# Shaping a nanobody against a streptococcal enzyme IIA

The target is a putative PTS cellobiose-specific enzyme IIA from Streptococcus.

Target sequence: MNDIQMASFKIISAVGTAKSYYIEAIRFSENGEFEKAQENMEKGKESYKEGHEVHFKLIQEEAGGGNQDVTVLLVHAEDQLMSTETIQLLAEKMINANKRLYKLENK

Starting nanobody, numbered sequentially: QLQLVESGGGLVQAGGSMRLSCAASGSIADDIVGWHRQAPGKQRELVAAILKDQTAYDDSVKGRFTISRDNTKNTVYLQMNSLKVEDTAVYYCARERLSVGEFVYWGQGTQVTVSS

Predicted starting complex, target first:
């Protein structure tokens, strides 16, 4: 039980940090600061990878015959993994759109 | 926007005790708050976390460290007992709003040094 709780907190912290970087990347791109936007995307991907690795170990334990300990905190960790992955994809698309807008506004 | 300020660190002998505080500039009642530490040359690691009355601890500190909160002061504590030289690190608090889920906010860190 404590191992599942600790893993859940680790995931939430890592992907929450990643989400913050992705949102900041969008904000930099809105201001035409595209190098900073890319730096934040890279930091976000590093932090997301940390959370994904913890989650992957939980999956491996279940495949090895582990129990079905599902907690509300674990469910929250799972929803944050999915939410943050989606935000990464949308942030990339929004940065690209902002690049086009920046060029049009500065013609 | 939200500020977290750690305090309570310093020098302590092995076997001793110390309490760290993480004071927030706003309500943290619905938030996950964690204590992390980073020893020289190592990666930052989550040591203890609290969400409402649920707590979790890394195996290296179980039975020695206790995380708690005082919502009237917007403060989370880490009581560290039976300290070991291996506990020497910079300790950081961090929080994520469970209801918003947007940012992890970090404090500036407080140094804990355990001498033999």
């Amino acid at each position: 039980m404590n191992d599942i709780q600790m893993a859940s907190f680790k995931i939430i912290s890592a992907v929450g940090t990643a989400k913050s970087y992705y949102i900041e990347a969008i904000r930099f791109s809105e201001n035409g600061e595209f190098e900073k936007a890319q730096e934040n995307m890279e930091k976000g991907k590093e932090s997301y990878k940390e959370g994904h690795e913890v989650h992957f170990k939980l999956i491996q334990e279940e495949a090895g015959g582990g129990n079905q300990d599902v907690t509300v905190l674990l469910v929250h960790a799972e929803d944050q993994l999915m939410s943050t992955e989606t935000i990464q994809l949308l942030a990339e698309k929004m940065i690209n759109a902002n690049k086009r807008l920046y060029k049009l506004e500065n013609k | 926007q939200l500020q977290l300020v750690e305090s309570g660190g310093g020098l302590v002998q092995a076997g001793g005790s110390m309490r760290l505080s993480c004071a927030a500039s706003g309500s943290i009642a619905d938030d996950i708050v964690g204590w992390h530490r980073q020893a020289p040359g190592k990666q930052r690691e989550l040591v203890a976390a609290i969400l409402k009355d649920q707590t979790a601890y890394d195996d290296s500190v179980k039975g020695r460290f206790t995380i708690s909160r005082d919502n009237t002061k917007n403060t989370v504590y880490l009581q560290m007992n039976s300290l070991k030289v291996e506990d020497t690190a910079v300790y950081y608090c961090a929080r994520e709003r469970l209801s918003v889920g947007e940012f992890v906010y970090w404090g500036q860190g407080t140094q804990v040094t355990v001498s033999s």

Every structure and binding outcome here is a computational prediction, not a measurement.

## CDR2 and the base of CDR3

Problem 1. What follows from giving the binder isoleucine in place of Leu51 and tyrosine in place of both Thr55 and Asp58?

Solution. Binding is predicted to weaken, so the starting design remains the incumbent, the best so far. Its Leu51 rests against target Phe9, while the other two CDR2 residues only graze the target. The variant has no reliable pose, leaving the cause open.

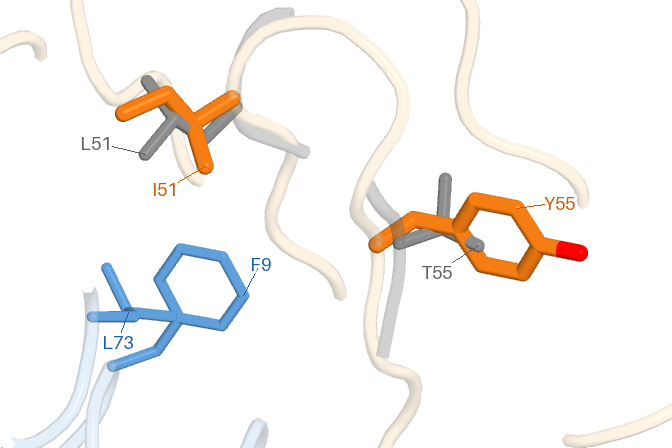
Isoleucine in place of Leu51 and tyrosine in place of Thr55 near target Phe9 and Leu73, with old side chains gray, new ones orange and target residues blue. The close-ups each come from a single predicted structure, whose polar contacts are dashed; the description keeps to bonds found in a majority of the models.

Problem 2. What about serine in place of Ala49 and arginine in place of Glu96?

Solution. This pair is expected to reduce affinity sharply and is dropped. Binder Ala49 lies against target Phe9, and CDR3's Glu96 skims target Ile12, Ser13 and Gly16. No dependable pose emerges, but a hydroxyl may suit the aromatic ring poorly, or arginine may crowd the helix.

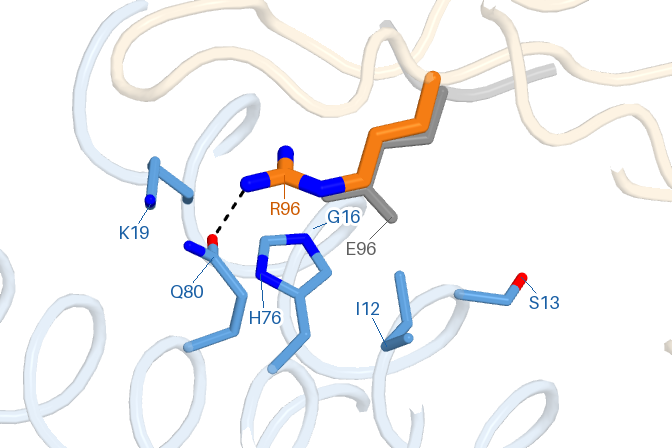
Arginine in place of Glu96, near target Ile12, Ser13 and Gly16.

Problem 3. How does CDR3 respond to serine in place of Glu96 and leucine in place of Glu102?

Solution. Predicted binding is about the same, and the incumbent stays. Both glutamates were marginal contacts. Serine still brushes target Ile12, while leucine finds no lasting partner. Elsewhere, binder Tyr57 gains a backbone hydrogen bond to target Asn2, without evident benefit.

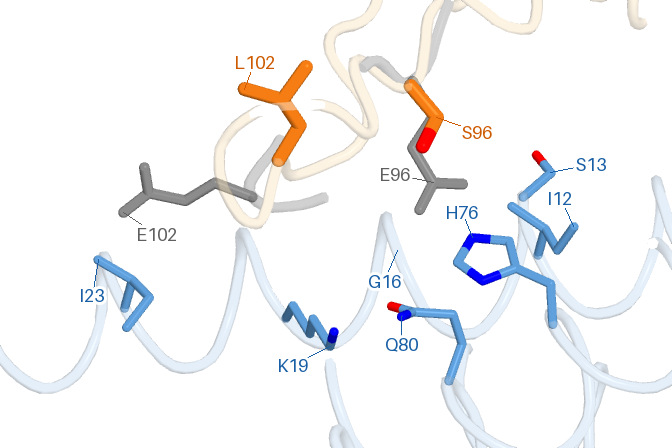
Serine in place of Glu96 and leucine in place of Glu102, near target Ile12, Lys19 and Ile23.

Problem 4. What comes of leucine in place of Glu96 and arginine in place of Val104?

Solution. Expected affinity holds level, so neither is kept. Leucine meets target Phe9 and Ser13. Arginine trades valine's packing against target Gly16 and Thr17 for hydrogen bonds to Thr17 and the Ser13 backbone. Those bonds may only repay the cost of shedding water.

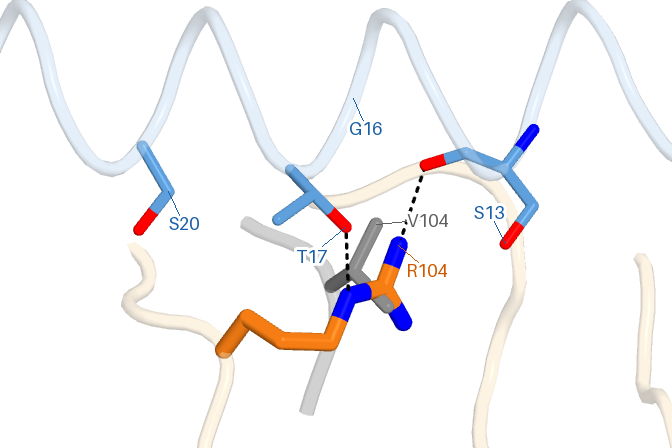
Arginine in place of Val104, near target Ser13, Thr17 and Ser20.

## CDR2 beside target Met6 and Phe9

Problem 5. How does the binder fare with phenylalanine in place of Leu51 and leucine in place of Ala56?

Solution. It is far less likely to bind, by the model, and the incumbent stands. Both original residues touch target Phe9, with Ala56 also tucked against target Gln5 and Met6. Added bulk may not fit, though there is no trustworthy pose to check.

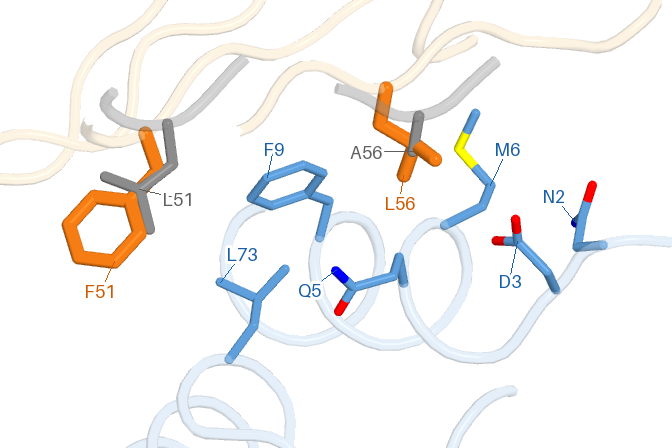
Leucine in place of Ala56 and phenylalanine in place of Leu51, near target Gln5, Met6 and Phe9.

Problem 6. And tyrosine in place of Ala56, with phenylalanine in place of Glu96?

Solution. The pair is predicted to weaken binding and is set aside. The variant cannot be placed with confidence. Since binder position 96 has tolerated serine and leucine, suspicion falls on the large ring in alanine's snug spot.

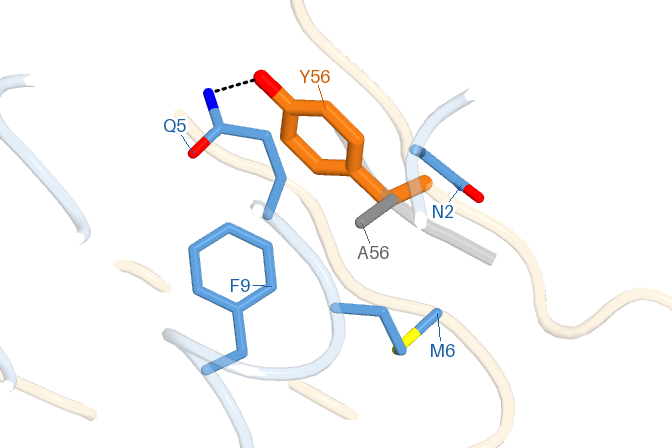
Tyrosine in place of Ala56, near target Gln5, Met6 and Phe9.

Problem 7. What happens with aspartate in place of Ala56 and isoleucine in place of Leu98?

Solution. Affinity is expected to fall, so the incumbent remains. Binder Leu98 only grazes target His76, whereas aspartate would bring charge against the target's nonpolar Met6 and Phe9. That mismatch is an inference, as the pose is unresolved.

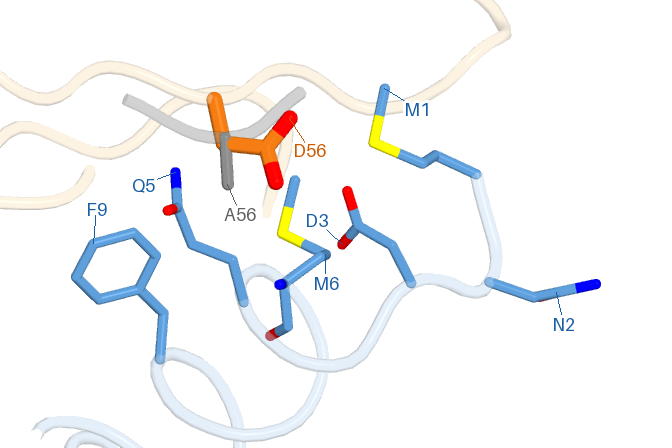
Aspartate in place of Ala56, near target Asp3, Met6 and Phe9.

Problem 8. What is the effect of alanine in place of Asp58 and serine in place of Gly101?

Solution. Modelled binding hardly moves, and neither change carries forward. Binder Asp58 lightly touches target Met6 and Lys10, and alanine retains only the Met6 contact. CDR3 position 101 has no stable partner before or after.

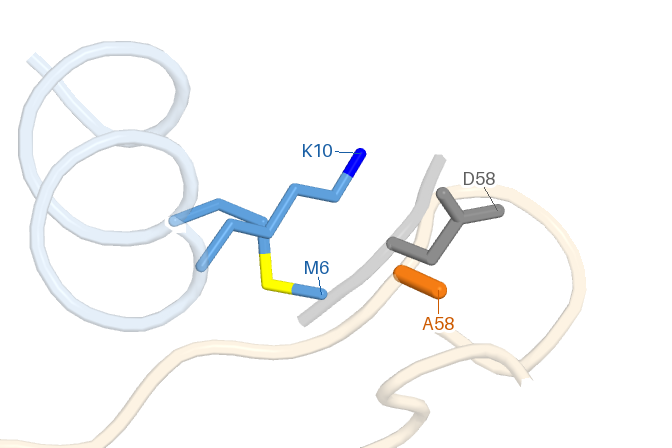
Alanine in place of Asp58, near target Met6 and Lys10.

## CDR1 and its neighbours around target Phe9

Problem 9. What does serine in place of both Ile32 and Gln54 do?

Solution. The variant is about as likely to bind, by the model, and is not adopted. CDR1's Ile32 nestles against target Phe9 and Ile12, whereas serine merely brushes Phe9. Position 54 stays peripheral. Binder Phe103 gains packing against target Lys19, which may compensate.

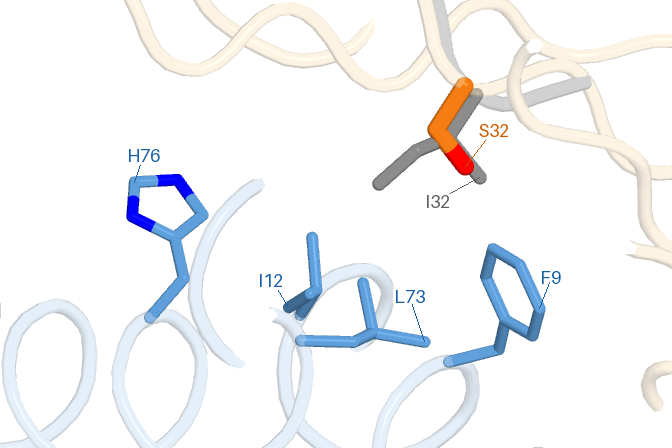
Serine in place of Ile32, near target Phe9 and Ile12.

Problem 10. What about leucine in place of Ile32, phenylalanine in place of Leu51 and tyrosine in place of Glu96?

Solution. Predicted affinity is essentially unchanged, so the incumbent stays. Leucine and phenylalanine preserve their predecessors' hydrophobic contacts, and tyrosine leans on target Ile12. Because Phe51 is tolerated here, Leu56 becomes the likelier cause of the loss in round 5.

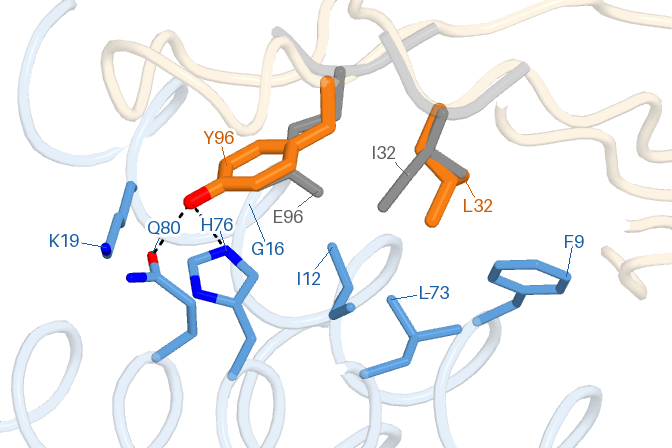
Tyrosine in place of Glu96 and leucine in place of Ile32, near target Phe9 and Ile12.

## CDR2 and CDR3 along the target helix

Problem 11. What results from glycine in place of Ala56 and tyrosine in place of Val104?

Solution. The pair is predicted to strengthen binding, and this variant becomes the incumbent. Glycine only skims target Met6 and Phe9. Tyrosine keeps the packing against target Gly16 and Thr17 but loses a backbone hydrogen bond to Ser20. Binder Asp59 also no longer sits near the like-charged target Asp3. Relief of crowding or repulsion may help, but neither change is tested alone.

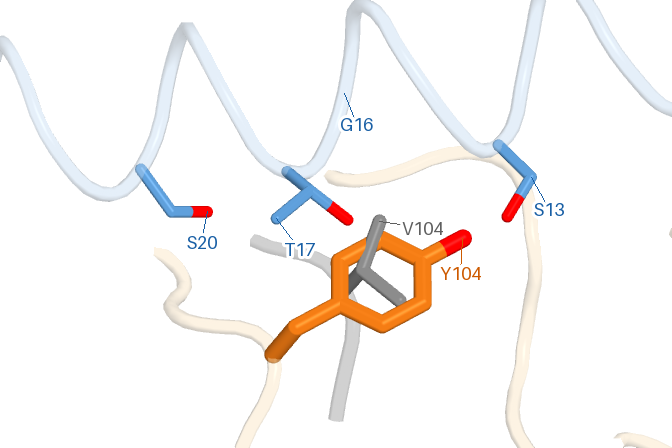
Tyrosine in place of Val104, near target Gly16, Thr17 and Ser20.

Problem 12. How do isoleucine in place of Gln54, proline in place of Phe103 and valine in place of Tyr104 perform?

Solution. They are expected to enhance affinity, and all are kept. Isoleucine retains glutamine's contact with target Gln5 and adds Phe9, a natural partner for a nonpolar side chain. Proline gives up packing against target Ser20, and valine covers Gly16 but not Thr17. The new Phe9 contact may outweigh these losses, and tyrosine at 104 appears dispensable.

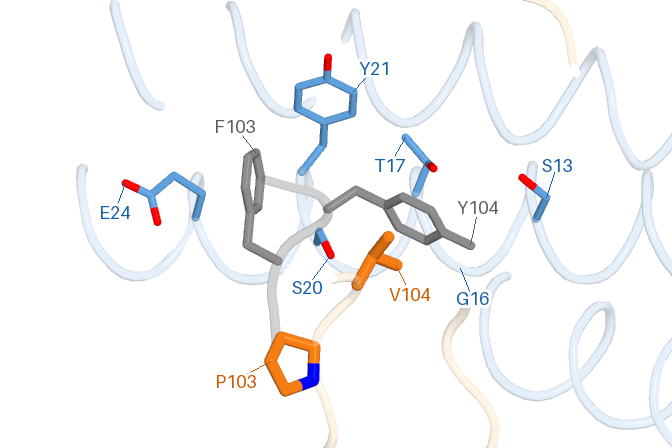
Valine in place of Tyr104 and proline in place of Phe103, near target Gly16, Thr17 and Ser20.

Problem 13. What follows from tyrosine in place of Ala49 and aspartate in place of Tyr57?

Solution. Binding becomes far less likely, by the model, and both are discarded. No convincing pose forms. Tyrosine may be too large for alanine's seat against target Phe9. Binder Tyr57 only brushes target Asn2 and Met6, but replacing it could disturb the nanobody's own fold.

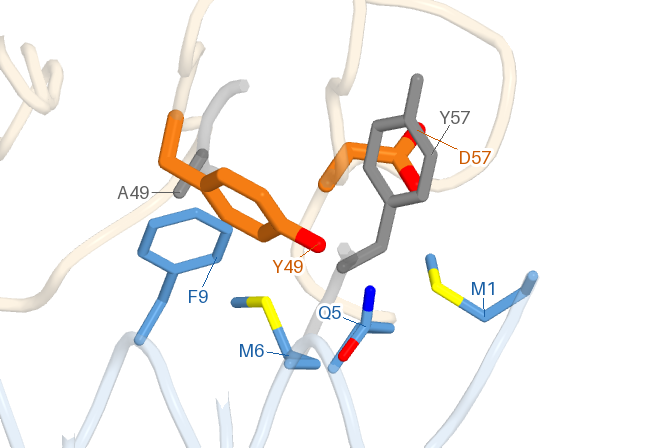
Tyrosine in place of Ala49 and aspartate in place of Tyr57, near target Met6 and Phe9.

Problem 14. How does CDR3 take alanine in place of Arg97 and threonine in place of Leu98?

Solution. Binding is predicted to strengthen, giving a new incumbent. Arginine lies against target Gly16 and Lys19 and hydrogen-bonds to Ser20 and the Gly16 backbone; alanine keeps only the Gly16 packing. Threonine loses leucine's faint touch on target His76. These lost contacts do not explain the gain.

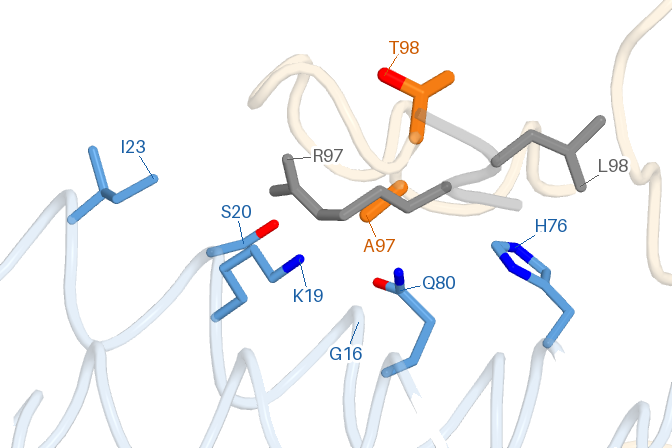
Alanine in place of Arg97 and threonine in place of Leu98, near target Gly16, Ser20 and His76.

Problem 15. What about phenylalanine in place of Tyr57 and leucine in place of Val104?

Solution. These changes are expected to reduce affinity, so the incumbent holds. Phenylalanine grazes target Met6 as tyrosine did. Leucine reaches target Thr17 but lacks valine's backbone hydrogen bond to Ser20. Round 11 improves despite losing that bond, so its loss is at most a partial explanation.

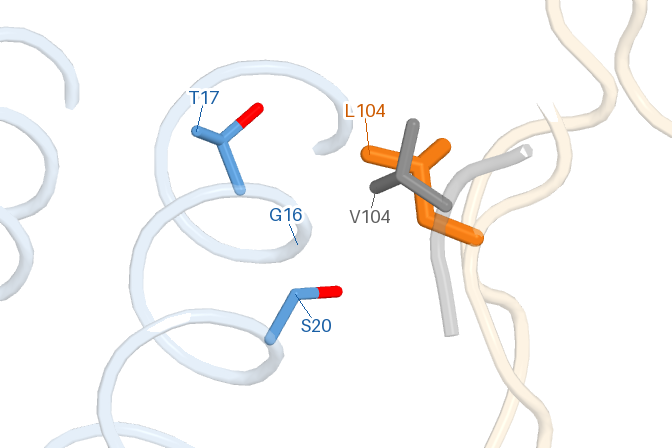
Leucine in place of Val104, near target Thr17 and Ser20.

Problem 16. What happens with glycine in place of both Thr55 and Asp58, plus aspartate in place of Gly56?

Solution. Predicted binding weakens greatly, and nothing is kept. The pose is uncertain, but removing binder Asp58 forfeits the incumbent's salt bridge to target Lys10. Aspartate at 56 would again face target Met6 and Phe9, and the new glycines may loosen the loop.

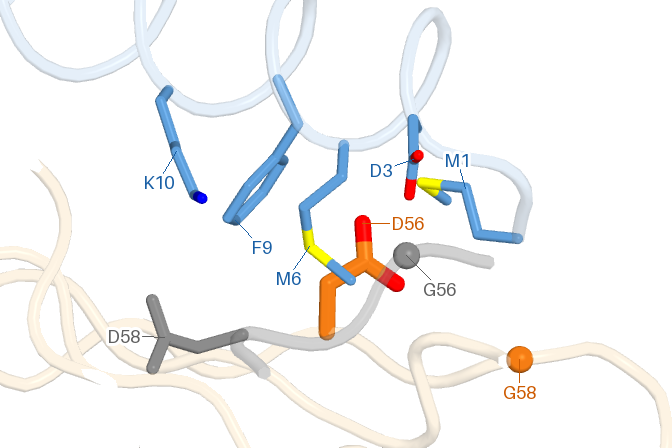
Aspartate in place of Gly56 and glycine in place of Asp58, near target Met6, Phe9 and Lys10.

## The whole interface

The best design comes from round 14 and differs from the start by Ile54, Gly56, Ala97, Thr98 and Pro103. By the model, it is far more likely to bind than the start, though confidence in its interface is moderate.

Final sequence: QLQLVESGGGLVQAGGSMRLSCAASGSIADDIVGWHRQAPGKQRELVAAILKDITGYDDSVKGRFTISRDNTKNTVYLQMNSLKVEDTAVYYCAREATSVGEPVYWGQGTQVTVSS

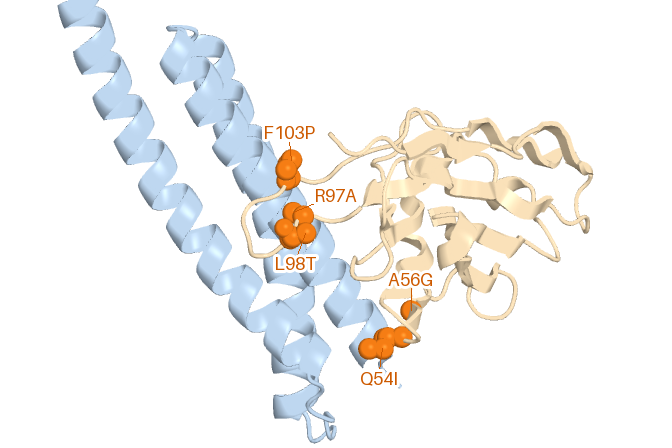
The final complex, with the target pale blue, the binder pale orange and side chains that differ from the start as orange spheres.

The predictions favor a nonpolar cluster around target Phe9, supplied by binder Ile32, Leu46, Ala49, Leu51 and Ile54, although position 32 tolerates serine. Polar contacts flank it: binder Asp58 and Lys62 form salt bridges with target Lys10 and Asp3, and binder Gln43 and Glu96 hydrogen-bond to target Glu46 and Ser13.

In CDR3, they favor a compact combination, with binder Ala97 against target Gly16 and binder Val104 making a backbone hydrogen bond to target Ser20. Extra contacts from this loop do not reliably help.

Most consistently, they favor small residues beside target Phe9: alanine at binder position 49, and glycine or alanine at 56. Every variant with something larger or more polar at either position is predicted to bind less well. Those changes always come with others, but the pattern argues against bulk or charge there.